# Designing a minibinder against pre-mRNA-splicing factor 18

The target was pre-mRNA-splicing factor 18 from Cafeteria roenbergensis, possibly a single domain of it.

Target sequence: MRLHAEDYKAAPAELVYQFYKRLLKEWELQLADRTRAEASSADGQAATRLFEQTAGFMKPLLDKCKYNVLDETILGHVLQMVLLQLERRYRDAGSHYMSLSIGHAPWPVGVGSFGIHERASRTKIRADNISHIMNDEEQRKFITSLKAMMTFCQKQYPPELTSNMVR

The site was mostly helical, spanning the target's L50 to F57, R91 to I102 and E137 to M150, bordered by loop residues such as W107, V166 and R167. The binder had 66 residues in three helices.

Starting binder: MKKVTLEELEDYMWKLLDELDFDEMFELLKELRKFAKENGGASPNDILGVLQEFKKEVERERRRRR

All structures and outcomes here were computed, not measured, and real binding may differ. Each round placed replacements on the current lead, initially the starting binder, and was compared with it.

## The binder's acidic residues and helix 2

Round 1 tried D11E+F22Y+D23G+I47V, which was predicted to bind much more weakly. In the lead, D11 and D23 formed salt bridges with the target's R91 and R140, F22 sat against its L50 to F57 stretch, and I47 touched its W107 loop. The variant had no reliable pose, leaving the cause unclear.

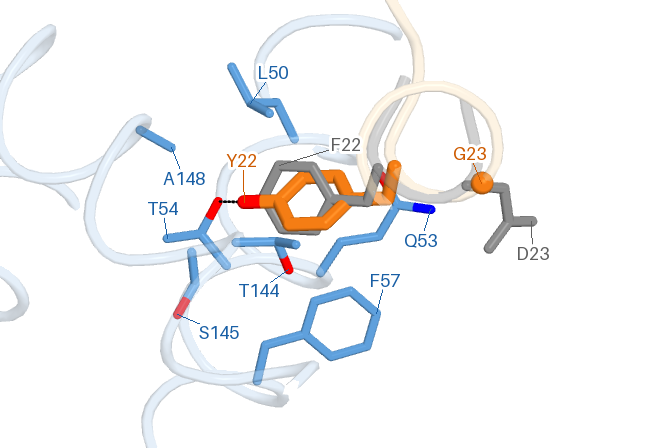
F22Y+D23G near the target's L50, Q53, T54 and F57, with old side chains gray, new ones orange and target residues blue. Throughout, dashed lines are the polar contacts of just the one model drawn; the text follows the consensus of the predictions, so the two can differ.

In round 2, F26V+R33Q weakened predicted binding. F26 had covered the target's D136, Q139, R140 and I143, whereas the small valine reached only R140. Q33 kept a hydrogen bond to the target's S101 backbone and traded one with Q139 for R140. Reduced packing was a plausible cost.

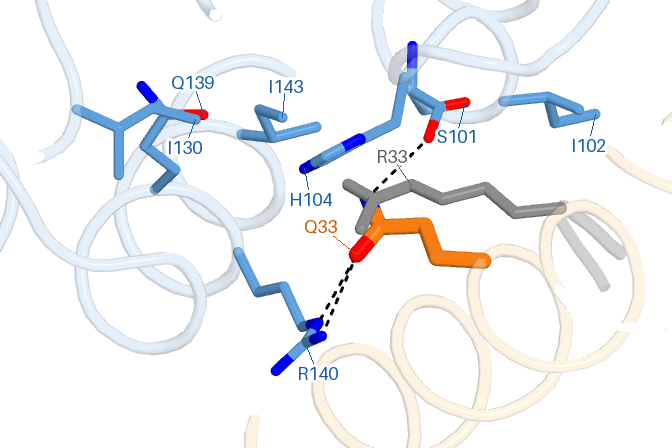
R33Q beside the target's S101, I102, Q139 and R140.

D11G+F26V, in round 3, was predicted to bind far more weakly and could not be placed with confidence. V26 had allowed a pose in round 2, so suspicion fell on G11, which could not pair with the target's R91 and might have loosened helix 1.

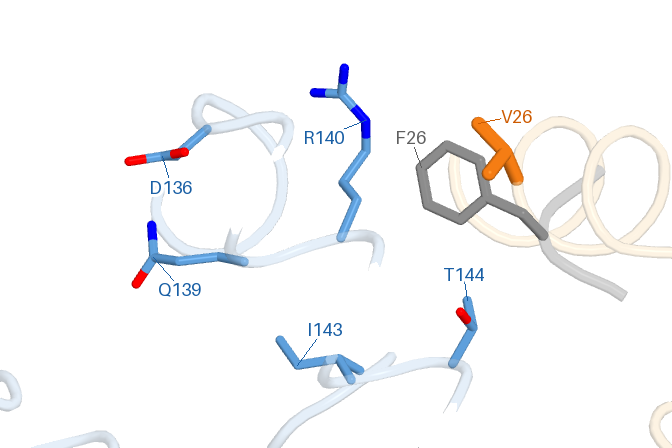
F26V with the target's D136, Q139, R140 and I143.

Round 4 introduced D18L+L29M, and predicted binding fell sharply. D18 had paired with the target's K147 and R167 and hydrogen-bonded to T151, none of which a leucine side chain can do. L29 had rested on the target's I102 and I143. Without a dependable pose, the lost charge was only a likely explanation.

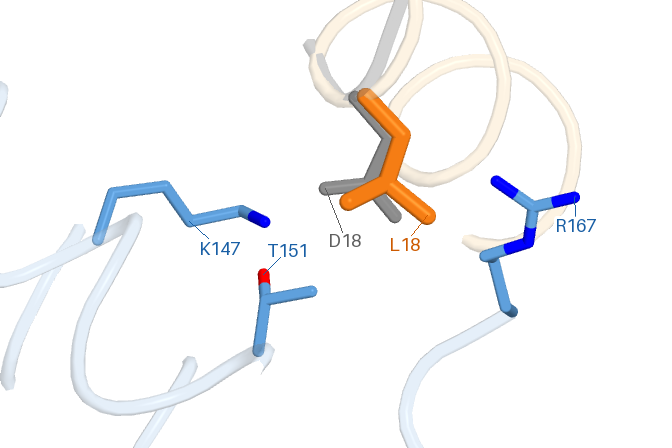
D18L laid onto the earlier design's pose, near the target's K147, T151 and R167.

With E10M+R33K, round 5 was predicted to bind more weakly. M10 exchanged a salt bridge with the target's R91 for packing against G94 and M98. K33 still reached the target's I102 and Q139 but lost the S101 backbone hydrogen bond. The new nonpolar contact apparently did not cover the losses.

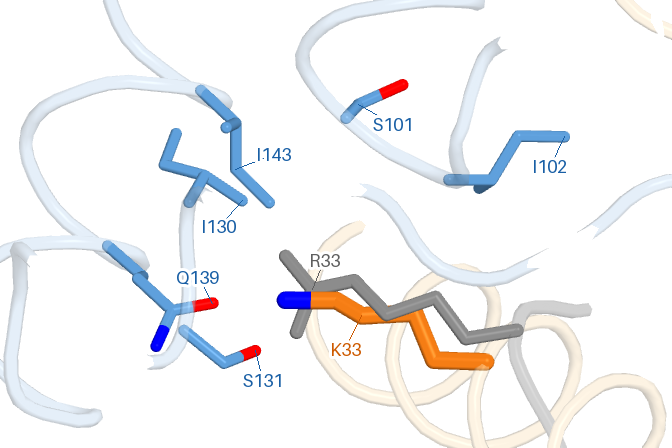
R33K among the target's S101, I102, S131 and Q139.

## Along the face of helices 1 and 2

Round 6 combined M25T+R33Q+A36T, and the modelled binding was weaker. In a shifted pose, T25 kept the target's T144 but lost K147, Q33 bonded only to R140, and T36 had no lasting contact where alanine had touched P106. The binder's E10 also lost its salt bridge.

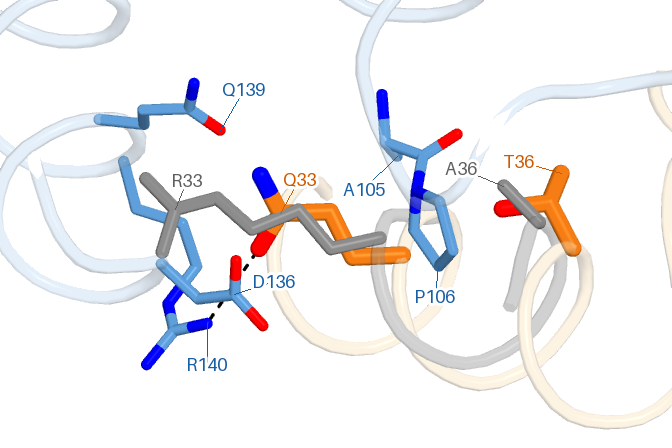
R33Q+A36T near the target's P106, Q139 and R140, with the old binder laid onto the new pose.

Weaker binding was also predicted for round 7, L6W+W14M+F22Y+M25L. W6 spread across the target's P106 to P108, and L25 kept methionine's partners. M14 stayed in tryptophan's spot but lost the target's M150 and R167. Y22 hydrogen-bonded to the target's T54 while losing S145 and A148, so tyrosine was at least compatible with a pose.

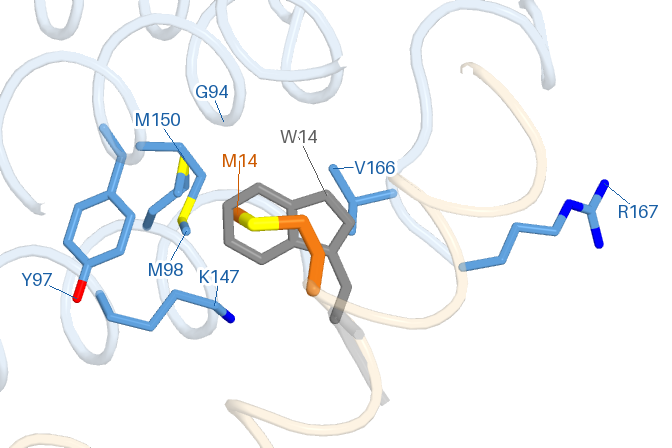
W14M against the target's G94, Y97, M98 and K147.

Round 8 brought F22G+L29I+A36T, which was predicted to bind more weakly. G22 only grazed the target's Q53 and T144, vacating the broad patch that phenylalanine had covered. I29 moved from the target's I102 toward R140, and T36 leaned on I102 and H104.

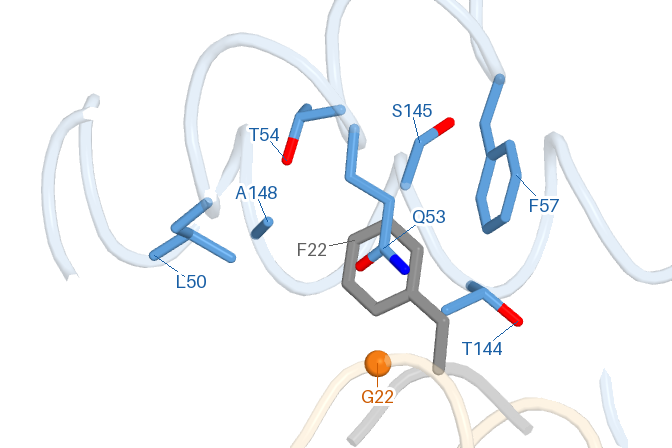
F22G facing the target's L50, Q53, F57 and T144.

L29I+A36T, in round 9, was predicted to bind more tightly and became the current lead. The binder shifted, with I29 against the target's R140 and I143 and T36 hydrogen-bonded to the I102 backbone. The binder's E7 took over E10's salt bridge to the target's R91. Since round 8 differed only by F22G, that replacement accounted for its deficit, probably through lost packing and a more flexible helix.

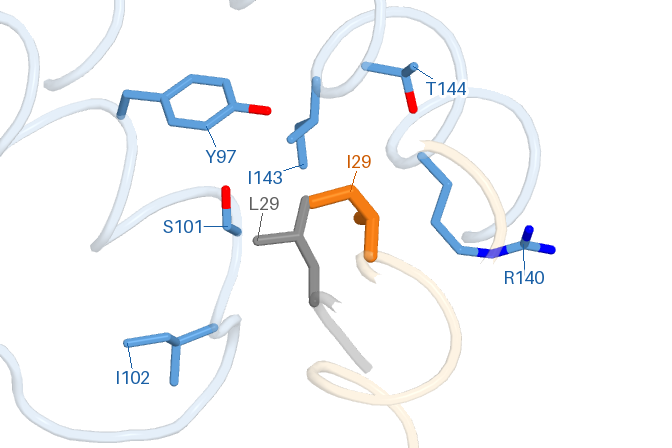
L29I with the target's I102, R140 and I143.

Round 10 added E10F+K30G+R33Q+K37R, giving tighter predicted binding and a new lead. E10 had touched the target's S95 and M98, while F10 also covered R91, G94, W107 and V166. Q33 gave up a salt bridge with the target's D136 but bonded to the L100 and S101 backbone. G30 loosened contact with the target's R140, and R37 just brushed N135. The ring's burial looked the likeliest gain, especially as R33Q had appeared in two unsuccessful variants, but it was not isolated.

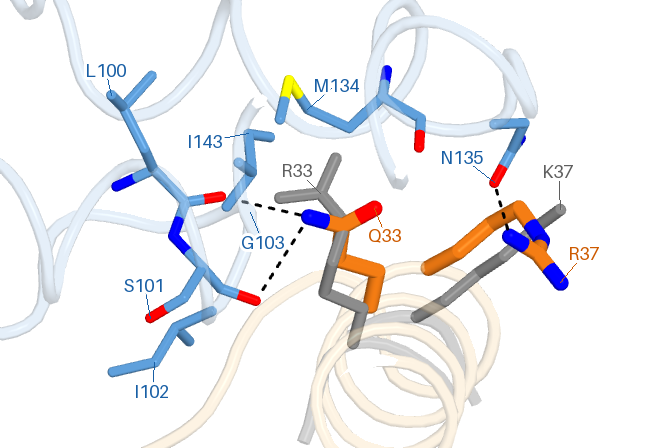
R33Q+K37R near the target's L100, S101, M134 and N135.

## Helix 1 and binder position 26

In round 11, E7D+M13F+F26M+L32H was predicted to bind more weakly. Locally, each replacement added something: D7 paired with the target's R91, F13 reached Y97, M26 reached F57 and T144, and H32 bonded to the I102 and G103 backbone. However, the pose moved, and the binder's L6, W14 and F22 lost the target's W107, M98 and T54, respectively, which may have outweighed those gains.

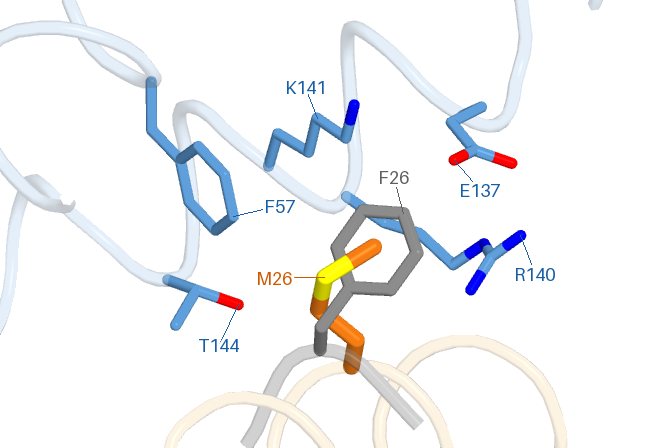
F26M beside the target's F57, R140, K141 and T144.

Round 12 tested M13F+W14F+D23M, which tightened predicted binding and was carried forward. F13 lay on the target's Y97, M98 and S101, where methionine had touched M98 and I102. The smaller F14 released the target's M98 and M150 but kept G94, Y97, K147 and V166. M23, like the aspartate, made little contact. The neighboring rings may have shared this surface better, even though the binder's D18 lost its bridge to the target's K147.

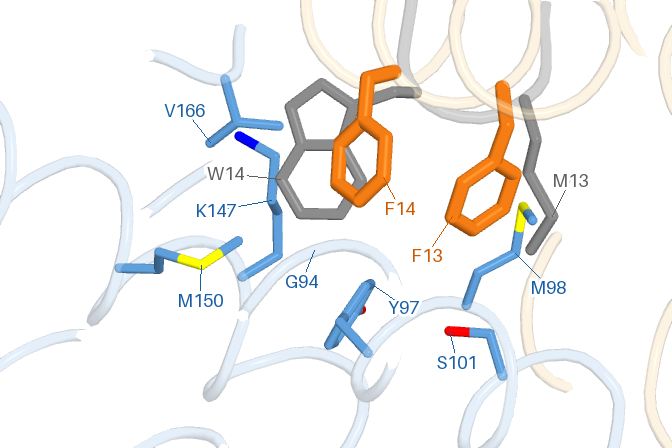
W14F+M13F against the target's G94, Y97, M98 and K147.

For L6F+L17K, round 13, the prediction was weaker binding. F6 lost leucine's contact with the target's W107 and scarcely reached M98. K17 hydrogen-bonded to the target's Y97 but no longer lay against K147, where a second positive charge was probably unwelcome.

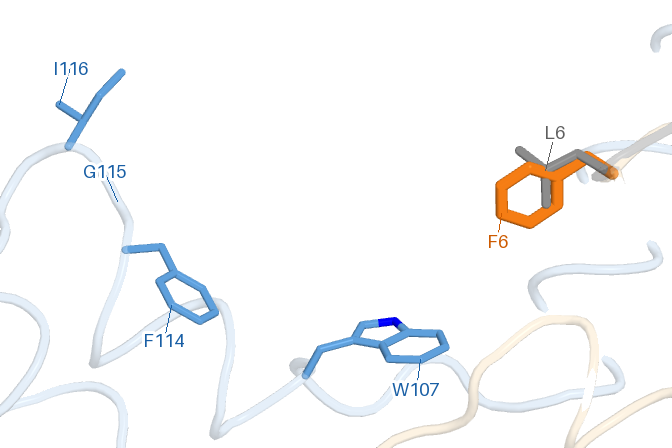
L6F near the target's W107, F114, G115 and I116.

Round 14, D11E+F14L+F26Y+L32F, was predicted to bind much more weakly. E11 kept the bridge to the target's R91, Y26 added a hydrogen bond to E137, and F32 added I102. In the shifted pose, though, L14 touched only the target's R91, abandoning the surface around Y97 and K147. That looked like the main loss.

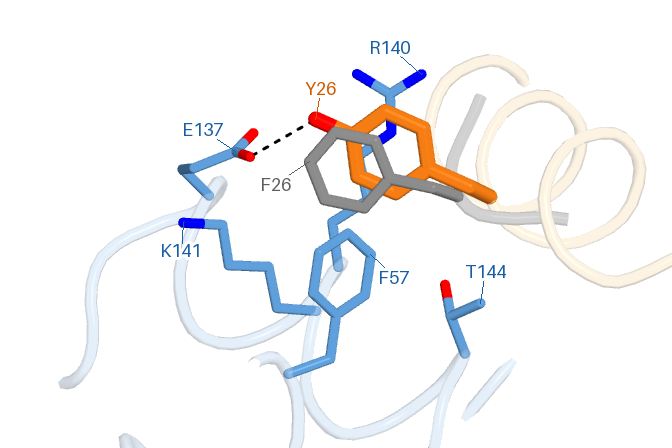
F26Y with the target's F57, E137, R140 and T144.

F10N+F22T+P44Y lowered predicted binding in round 15. N10 and T22 hydrogen-bonded to the target's S95 and Q53, respectively, but covered much less than the rings had. The binder moved, and Y44 settled on the target's W107 and P108. Small polar groups seemed poor substitutes for aromatic packing.

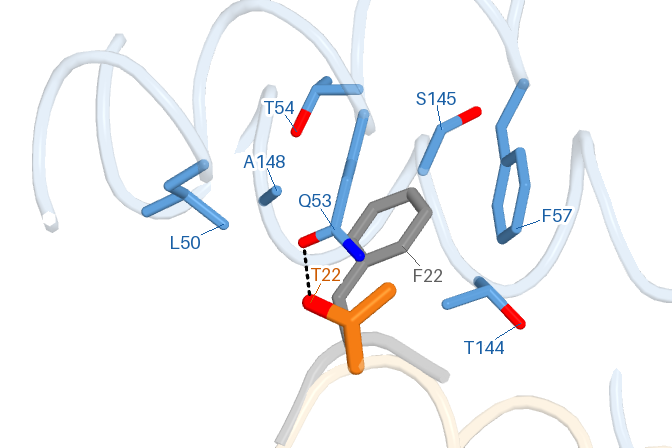
F22T facing the target's Q53, T54, F57 and T144.

Round 16 paired F14L+F26K, with far weaker binding predicted. L14 retained only the target's V166. K26 formed a salt bridge with the target's E137 but lost F57 and T144, and its charge sat beside R140 and K141. As in round 14, leucine appeared unable to fill the space at position 14.

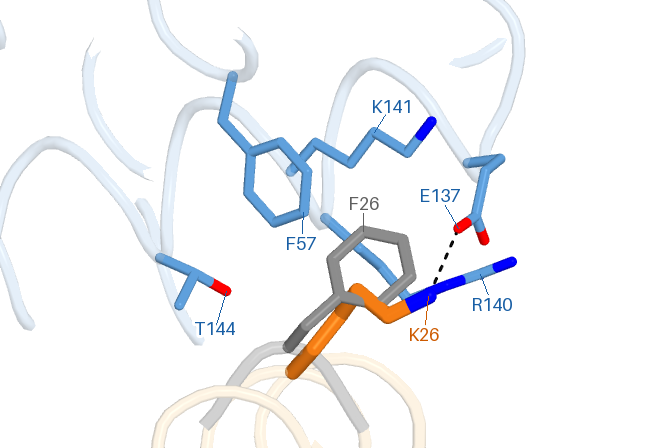
F26K among the target's E137, R140 and K141.

A large drop in predicted binding followed K3F+F13K+L17V+I47L in round 17. F3 stayed off the target, L47 kept its contact with I102, and V17 still reached Y97 and K147. K13 left the target's Y97 and M98 for I102 and the G103 backbone. The pose shifted and the binder's F10 lost much of its footing, perhaps because lysine was ill suited to the nonpolar patch.

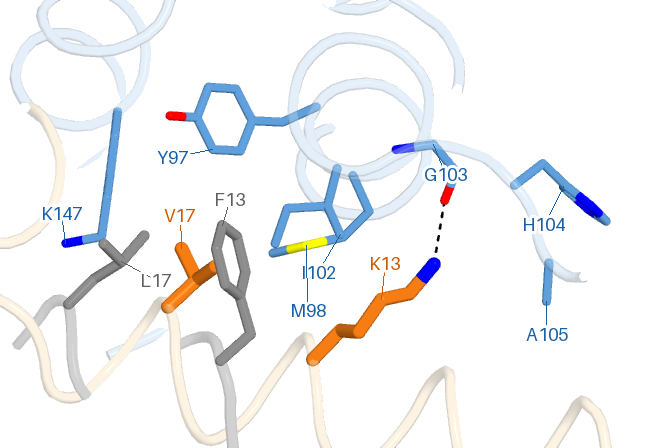
F13K+L17V near the target's Y97, M98, G103 and K147.

## Binder positions 22 to 37 on helix 2

Round 18 made F22N+L32N+Q33K+R37L, which was predicted to bind more weakly. In an altered pose, N22 hydrogen-bonded to the target's Q53 and T54 but lost L50 and F57. N32 moved from the target's S101 to I102, K33 swapped the L100 backbone for D136 and Q139, and L37 remained uninvolved. Again, polar bonds did not seem to repay the loss of a ring.

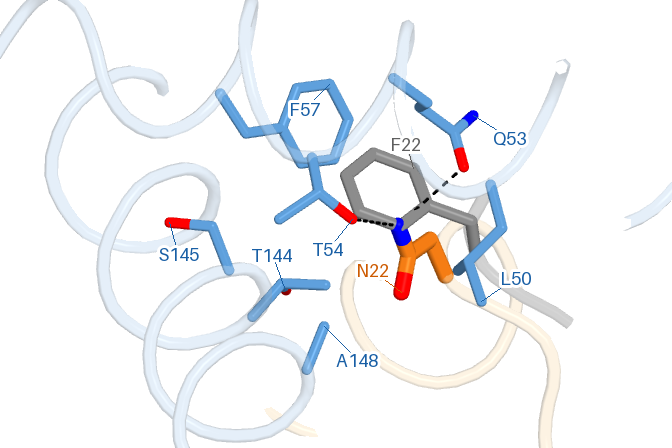
F22N beside the target's L50, Q53, T54 and F57.

In round 19, the model expected weaker binding from F22I+I29F+Q33R+R37Y. I22 kept most of the ring's partners but lost the target's T54 and S145. F29 gained the target's Y97, R33 paired with D136, and Y37 reached V109. The pose changed, and the binder's L6, F10 and F13 each lost contact with a partner, so the contacts pointed to no single cause.

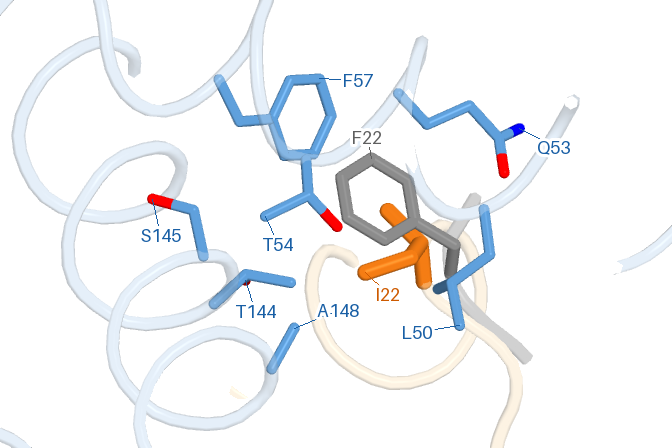
F22I with the target's L50, Q53, F57 and T144.

## The whole interface

The best design came from round 12 and was predicted to bind far more tightly than the starting binder, in a confident pose. It carried E10F+M13F+W14F+D23M+L29I+K30G+R33Q+A36T+K37R.

Final binder: MKKVTLEELFDYFFKLLDELDFMEMFELIGELQKFTRENGGASPNDILGVLQEFKKEVERERRRRR

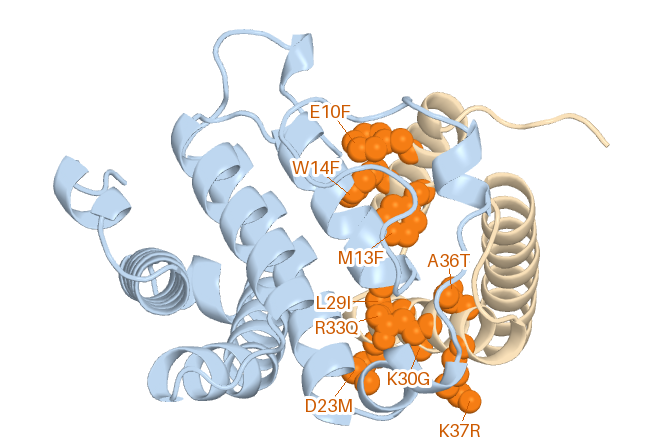
The final complex, with the target pale blue, the binder pale orange and side chains that differ from the start as orange spheres.

The predictions favored aromatic packing in two regions. Phenylalanines at binder positions 10, 13 and 14, supported by L17, covered the target's G94, Y97, M98, K147 and V166. The binder's F22 covered the target's L50, Q53, T54 and F57, with F26 alongside on R140, K141 and T144. Position 22 had the cleanest evidence, since most replacements were judged only in groups.

Around that core, the predictions favored acidic side chains at binder positions 11 and 18, facing the target's R91 and R167, and isoleucine at 29 against its I143. Neutral polar Q33 and T36 suited the target's backbone at L100 and I102.

The changes to avoid, by these predictions, were small or polar residues in place of the rings, leucine at 14, lysine at 13, 17 or 26, and removal of the charge at 11 or 18. An added hydrogen bond or salt bridge was generally not enough when the binder lost packing to get it.